Designing a minibinder against a bacterial Panacea domain protein

A tyrosine sits among glutamates and isoleucines near the C-terminus of the target, a bacterial antitoxin SocA-like Panacea domain-containing protein. The starting design, a 72-residue minibinder, lays two helices against this region.

Target sequence: MNNPIQFKISHDKTTEVIIWLANMKPGIDIYHVAKVLFYADKMHINKYGRPITGDTYIRMPYGPVPSGLRDLITENSWLSPRQLNQIKNSLIIDKSDNHYKLAATREPDMNYFSKSDIICLKDSLSEYGEMSSDELYNSTHSEKCYYETAPDEKIDYALLIDDDNPAKNEILESMEEISQYIQV

Starting binder: MTSGERHLLRILEHARTLVANGSAAQLARYDRFLEREIRLLDRAWPDGNDPEARRVRAGLQSILADVRRAAA

This is the structural model for those sequences.
């Protein structure tokens, strides 16, 4: 019996990713940020064999949701005071509606990023950051990881590996090992 | 420290626990994992010209040598 692949999120790295995205595209809303991260993670896994932040993706009605990123942007009460202060000192978040539009108030700490992280984040932002909400909806609902995961369940990271990836089995085995012993 | 260097450090930290207290089976599994990481790195950076990738590769090779010495 194969266990689903999950990782332990790096909240600190995730915060810097949010800042990076908001700095690159001021006014970006939570829906676009979430899908840009999802596709950046998918790209990173397929090329480099590991996730960017180790977030837990939940299969929600409007697509995969990185729950740790969502908690940070919504300033969820489960966050530690340190995490909440970090968000408040780094981002302006417009909570007047459900869009949660973001502006960064500082530069991201680039020590949190590899070159591969930046390549994938830039490519994802370029491709998906300019899509309409309807285009993003259609894109994510066509993803294997979406239609093979039951509503409200955690998405198995194995499902993000492209079926035609020639390194698919090696990536899967690498992620299985990383998930058990190595914090992302 | 970059994200790639941080990943390497975490791989090293786990290798140290296996060198100290790991079973032969655990060391063999980690040997295969380290070989796989090197192959994936080489696939991702086929030109070998990226300085961060070179440092990570050298670190992985050093860790692999340590694991193999412990398994001998």
């Amino acid at each position: 019996m194969n266990n689903p692949i999950q990782f332990k999120i790096s909240h600190d790295k995730t915060t810097e990713v949010i800042i990076w995205l908001a700095n690159m595209k001021p006014g970006i809303d939570i829906y676009h940020v979430a899908k840009v991260l999802f596709y950046a993670d998918k790209m990173h896994i397929n090329k480099y064999g590991r996730p960017i932040t180790g977030d837990t993706y939940i299969r929600m009605p409007y697509g995969p949701v990185p729950s740790g990123l969502r908690d940070l942007i919504t300033e969820n009460s489960w966050l530690s005071p340190r995490q909440l202060n970090q968000i408040k000192n780094s981002l302006i978040i417009d909570k007047s509606d459900n869009h949660y539009k973001l502006a960064a108030t500082r530069e991201p700490d680039m020590n949190y990023f590899s070159k591969s992280d930046i390549i994938c984040l830039k490519d994802s932002l370029s491709e998906y950051g300019e899509m309409s909400s309807d285009e993003l909806y259609n894109s994510t609902h066509s993803e294997k990881c979406y239609y093979e995961t039951a509503p409200d369940e955690k998405i198995d990271y194995a499902l993000l590996i492209d079926d035609d990836n020639p390194a698919k089995n090696e990536i899967l085995e690498s992620m299985e090992e990383i998930s058990q012993y190595i914090q992302v | 420290m970059t994200s790639g260097e941080r990943h390497l450090l975490r791989i090293l930290e786990h290798a140290r626990t296996l060198v100290a207290n790991g079973s032969a089976a655990q060391l063999a599994r980690y040997d295969r994992f380290l070989e796989r990481e090197i192959r994936l790195l080489d696939r991702a950076w086929p030109d070998g010209n990226d300085p961060e990738a070179r440092r990570v590769r050298a670190g992985l090779q050093s860790i692999l040598a340590d694991v193999r010495r412990a398994a001998a």

All structures and binding outcomes here are predictions from modelled interfaces, not measurements. Each trial is compared with the baseline, the best design so far.

1. What happens on changing alanine 44 to glutamine, in the binder's second helix? The variant is expected to be a much weaker binder. Ala44 rests against the target's Tyr48. Glutamine keeps that contact and adds a hydrogen bond to the backbone of target Lys47, but its extra length may be hard to accommodate.

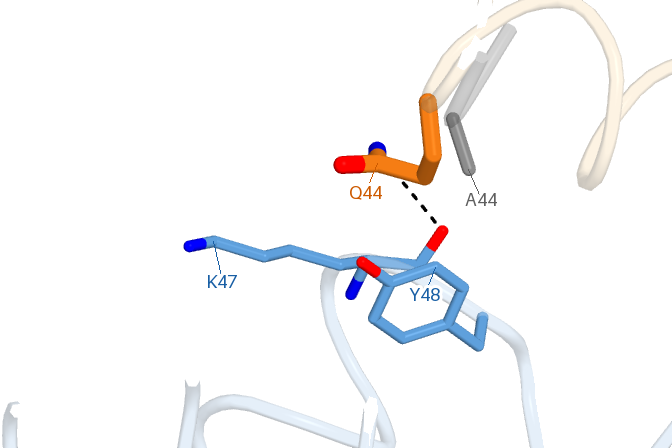
Alanine 44 to glutamine beside target Lys47 and Tyr48, with the old side chain gray, the new one orange and target residues blue. Each close-up shows one of several predicted models, with close polar atoms joined by dashes; a bond that most other predictions lack is treated as absent in the text.

2. How do tyrosine 30 to arginine and leucine 40 to isoleucine fare together in the second helix? Binding is far less likely, by the model. Tyr30 only grazes target Glu177 and Ile182, and arginine finds no lasting partner. Residue 40 moves from target Glu170 and Ile171 to Tyr48, while binder Phe7's future site, His7, and Phe33 lose target Ile178. Either substitution could be responsible.

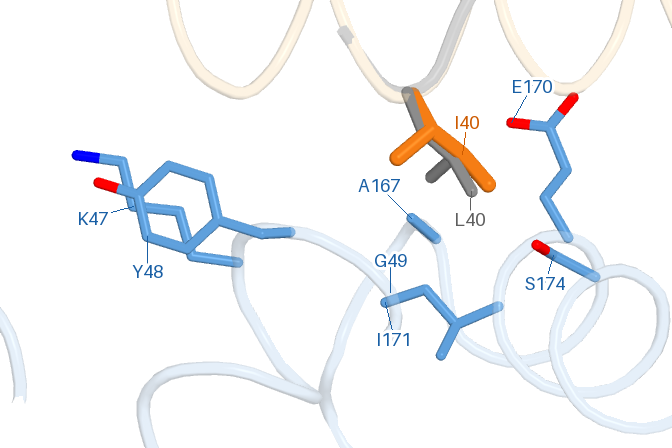
Leucine 40 to isoleucine, with target Tyr48, Glu170 and Ile171.

3. What does histidine 14 to leucine do in the first helix? It gives a much poorer predicted binder. Both side chains lie against target Tyr181, so that contact does not explain the drop. The position may prefer a polar group.

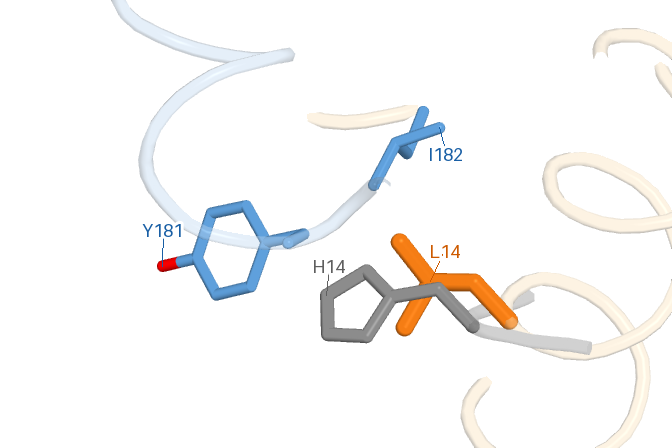
Histidine 14 to leucine, with target Tyr181 and Ile182.

4. What follows from arginine 6 to glutamine, in the first helix, with phenylalanine 33 to tyrosine, in the second? The model makes this design less likely to bind. Residue 6 loses its faint contact with target Asn111 and Tyr112. Tyr33 keeps the ring's partners, target Ser174, Glu177 and Ile178, and adds Ile182. The lost charge or the added hydroxyl could be the cost.

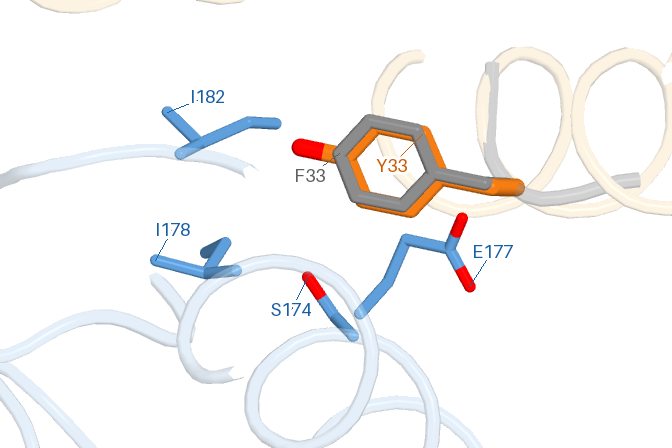
Phenylalanine 33 to tyrosine, with target Ser174, Glu177, Ile178 and Ile182.

5. How does glutamate 37 to glutamine, in the second helix, affect binding? A weaker binder is expected. The hydrogen bond to target Ser174 survives, though binder Leu40 loses target Ile171. A charged carboxylate may be a better acceptor for the serine than a neutral amide.

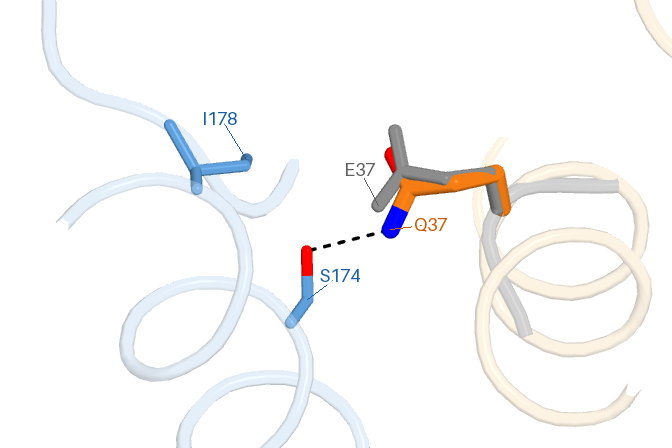
Glutamate 37 to glutamine, with target Ser174 and Ile178.

6. What about alanine 44 to valine? The variant is far less likely to bind, by the model, and has no reliable placement on the target. Together with the glutamine result, this suggests little spare room beside target Tyr48.

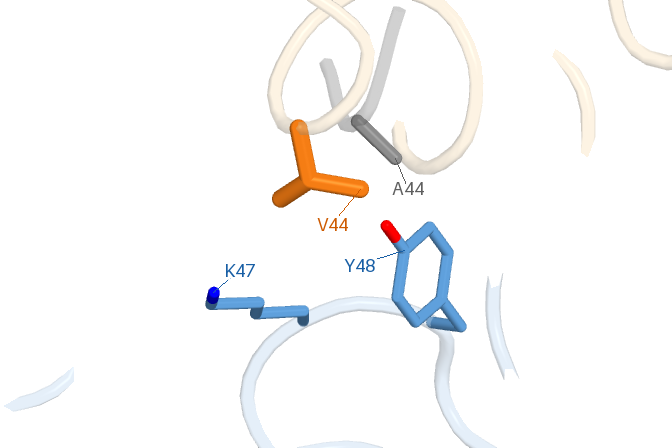
Alanine 44 to valine, with target Lys47 and Tyr48.

7. What comes of histidine 14 to arginine? This is a better predicted binder and becomes the baseline. Arginine keeps histidine's contact with target Tyr181 and also reaches Ile182. Unlike leucine, it combines length with a positive tip, which plausibly suits the acidic surroundings.

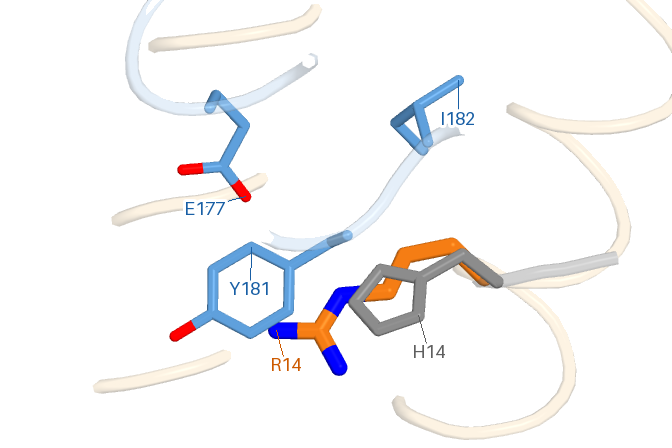
Histidine 14 to arginine, with target Glu177, Tyr181 and Ile182.

8. How does leucine 8 to valine, in the first helix, combine with aspartate 50 to glutamate, in the loop after the second? The pair is expected to make a much stronger binder, and both are carried forward. Residue 8 has no steady target contact in either form. Glu50 lies against target Lys115 where aspartate made a salt bridge, and binder Trp45 and Arg29 gain target Ser116 and Gln180, respectively. This trial cannot divide the credit.

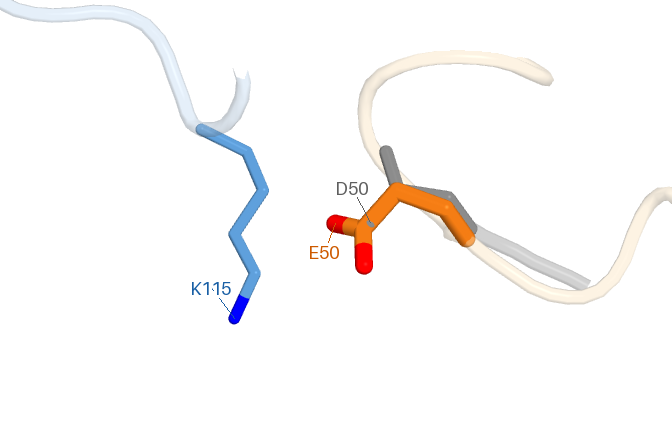
Aspartate 50 to glutamate, with target Lys115.

9. What is the effect of alanine 44 to tyrosine? The result is a far poorer predicted binder. Tyrosine keeps alanine's contacts with target Lys47 and Tyr48, and its backbone hydrogen-bonds to Tyr48, but binder Leu40 leaves target Glu170 and Ile171. The bulky ring probably displaces the helix.

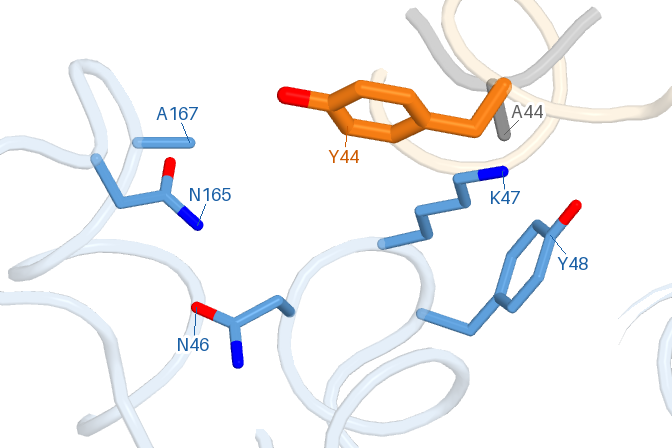
Alanine 44 to tyrosine, with target Asn46, Lys47 and Tyr48.

10. How do glycine 4 to leucine, in the first helix, and arginine 29 to glycine, in the second, turn out? A much weaker binder is expected. Leucine, like glycine, only brushes target Arg50 and Ser114. Removing Arg29 erases a salt bridge to target Glu177 and a hydrogen bond to Gln180, and glycine tends to loosen helices. That is the likelier cause, though it is not tested alone.

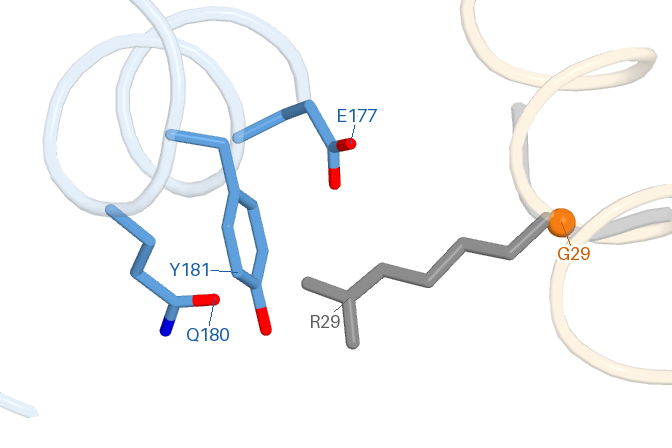
Arginine 29 to glycine, with target Glu177, Gln180 and Tyr181.

11. Where does glutamate 37 to valine lead? Binding becomes much less likely, by the model, which finds no dependable arrangement for the complex. Valine's side chain cannot hydrogen-bond to target Ser174, which may explain why it costs more than glutamine.

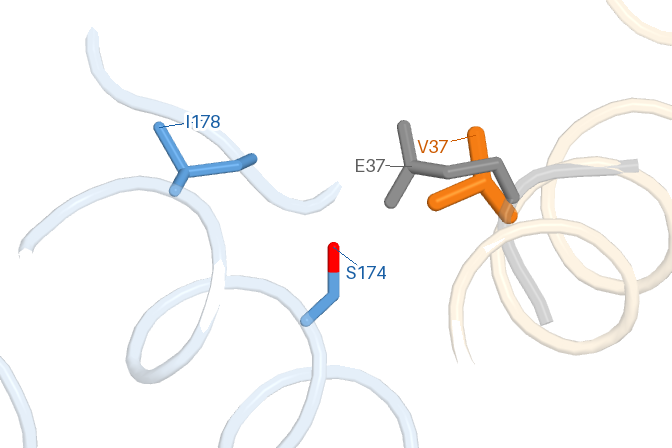
Glutamate 37 to valine, laid onto the earlier design's pose, with target Ser174 and Ile178.

12. What results from arginine 10 to lysine, in the first helix, with glutamate 52 to lysine, in the third? The design is a much poorer predicted binder, with an uncertain pose. In the baseline, Arg10 hydrogen-bonds to the backbone of target Gln183 and Val184, and Glu52 to that of Lys115. Lysine may not replace arginine's broad hydrogen-bonding head, and at position 52 it could repel target Lys115. The two effects cannot be separated.

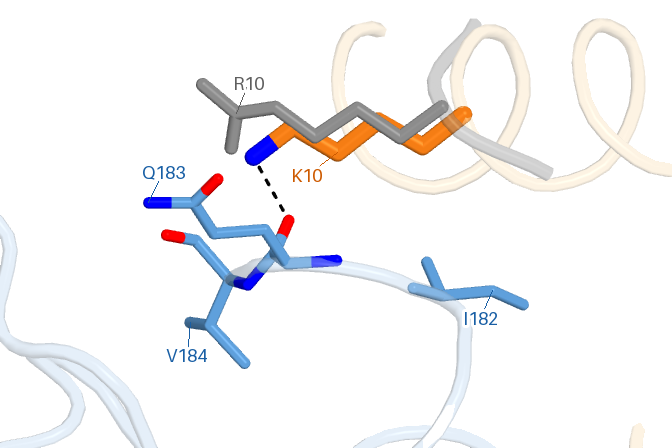
Arginine 10 to lysine, with target Ile182, Gln183 and Val184.

13. What does histidine 7 to phenylalanine bring to the first helix? The variant is expected to be a stronger binder and is the new baseline. Phenylalanine keeps target Arg50 and Ile178 and adds Ile182, which binder Phe33 now touches too. A nonpolar ring probably covers these isoleucines better than histidine does.

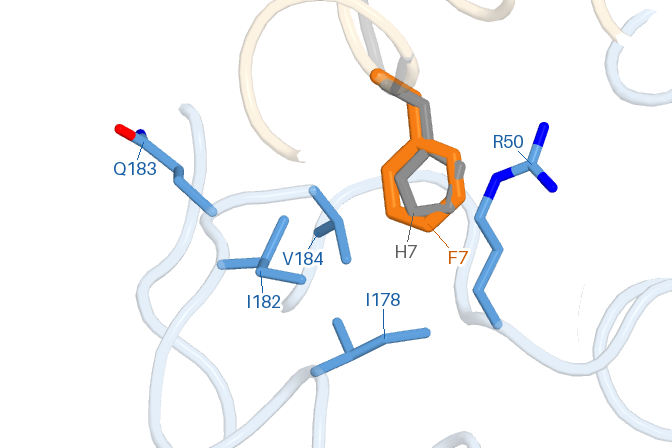
Histidine 7 to phenylalanine, with target Arg50, Ile178 and Ile182.

14. What if the loop reverts, glutamate 50 to aspartate? This yields a poorer predicted binder. The salt bridge to target Lys115 returns, but binder Ser3 loses its hydrogen bonds to target Ser114 and Asp117. Glutamate therefore seems to contribute in its own right, perhaps because its length lets neighbouring contacts settle.

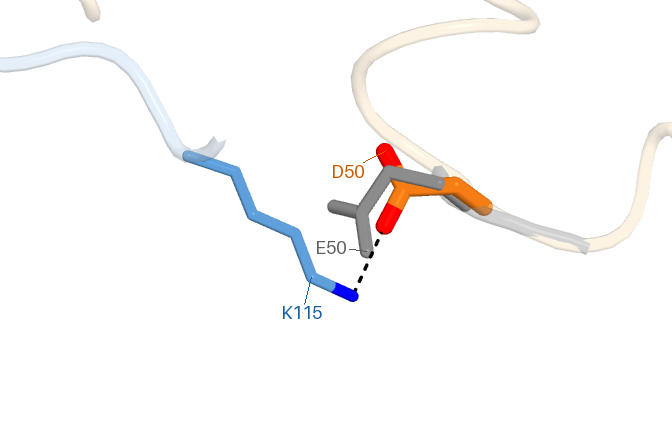
Glutamate 50 to aspartate, with target Lys115.

15. How does phenylalanine 7 to aspartate fare? The model rates it far less likely to bind. Aspartate forms a salt bridge with target Arg50 but gives up Ile178 and Ile182, and binder Ser3 again loses hydrogen bonds. The charge pair apparently cannot repay the lost nonpolar packing.

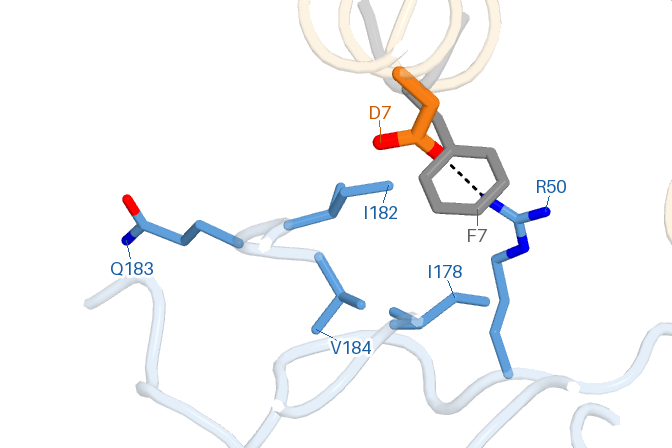
Phenylalanine 7 to aspartate, with target Arg50, Ile178 and Ile182.

16. What does leucine 40 to threonine do? Predicted binding is about the same, and the baseline stays. Threonine trades target Glu170 and Ile171 for Tyr48. Isoleucine makes the same trade in trial 2, hinting that the loss there owes more to Arg30, although the backgrounds differ.

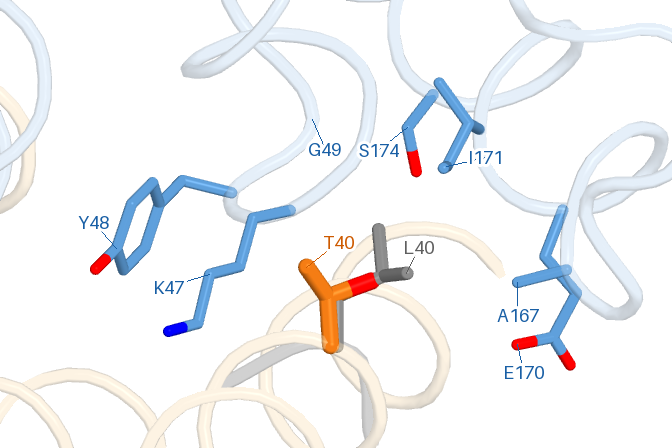
Leucine 40 to threonine, with target Tyr48, Glu170 and Ile171.

17. What comes of glycine 4 to aspartate with leucine 40 to tyrosine? The design is about as likely to bind, by the model, and neither substitution is kept. Asp4 gains a salt bridge to target Arg50 and a hydrogen bond to the Lys115 backbone. Tyr40 leaves target Glu170 and Ile171 for Lys47, Tyr48 and Gly49, while binder Ser3 loses target Lys13 and shifts toward Asn111 and Tyr112. Gains and losses may cancel.

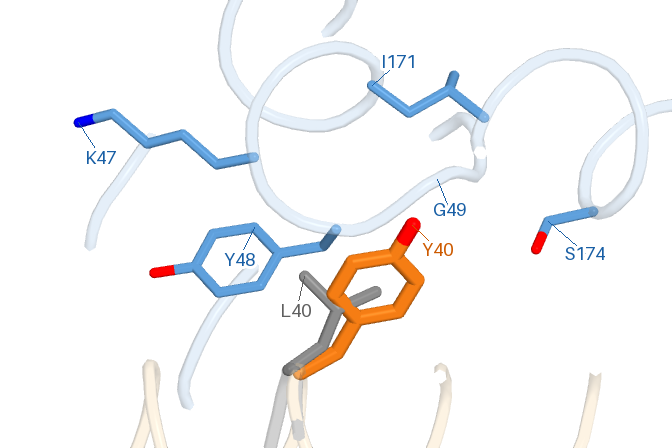
Leucine 40 to tyrosine, with the old binder laid onto the new pose beside target Lys47, Tyr48 and Gly49.

The best design carries Phe7, Val8, Arg14 and Glu50. It is expected to be a much stronger binder than the start, and its modelled interface is confident.

Final binder: MTSGERFVLRILERARTLVANGSAAQLARYDRFLEREIRLLDRAWPDGNEPEARRVRAGLQSILADVRRAAA

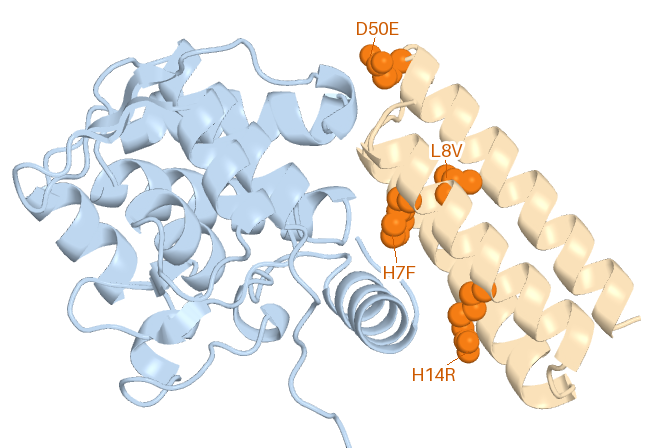
The final complex, with the target pale blue, the binder pale orange and side chains that differ from the start as orange spheres.

The predictions favor nonpolar cover for the target's Ile178 and Ile182, supplied by binder Phe7 and Phe33, with polar contacts around it. They favor arginine at binder position 14, which lies against target Tyr181 and, in the final model, forms a salt bridge with Glu177. Glutamate is preferred at binder position 37, facing target Ser174, and at 50, beside target Lys115. Binder Arg10, Arg29, Tyr30 and Glu52 look worth keeping, though they are changed only in pairs. Binder Ser3, Arg36, Arg39 and Trp45 also carry contacts but are untested.

Binder position 44 is best left as alanine against target Tyr48, whereas position 40 appears tolerant. The predictions argue against bulk at 44, aspartate at 7, leucine at 14 and loss of the carboxylate at 37. They also caution against accepting a new hydrogen bond or salt bridge without checking what it displaces.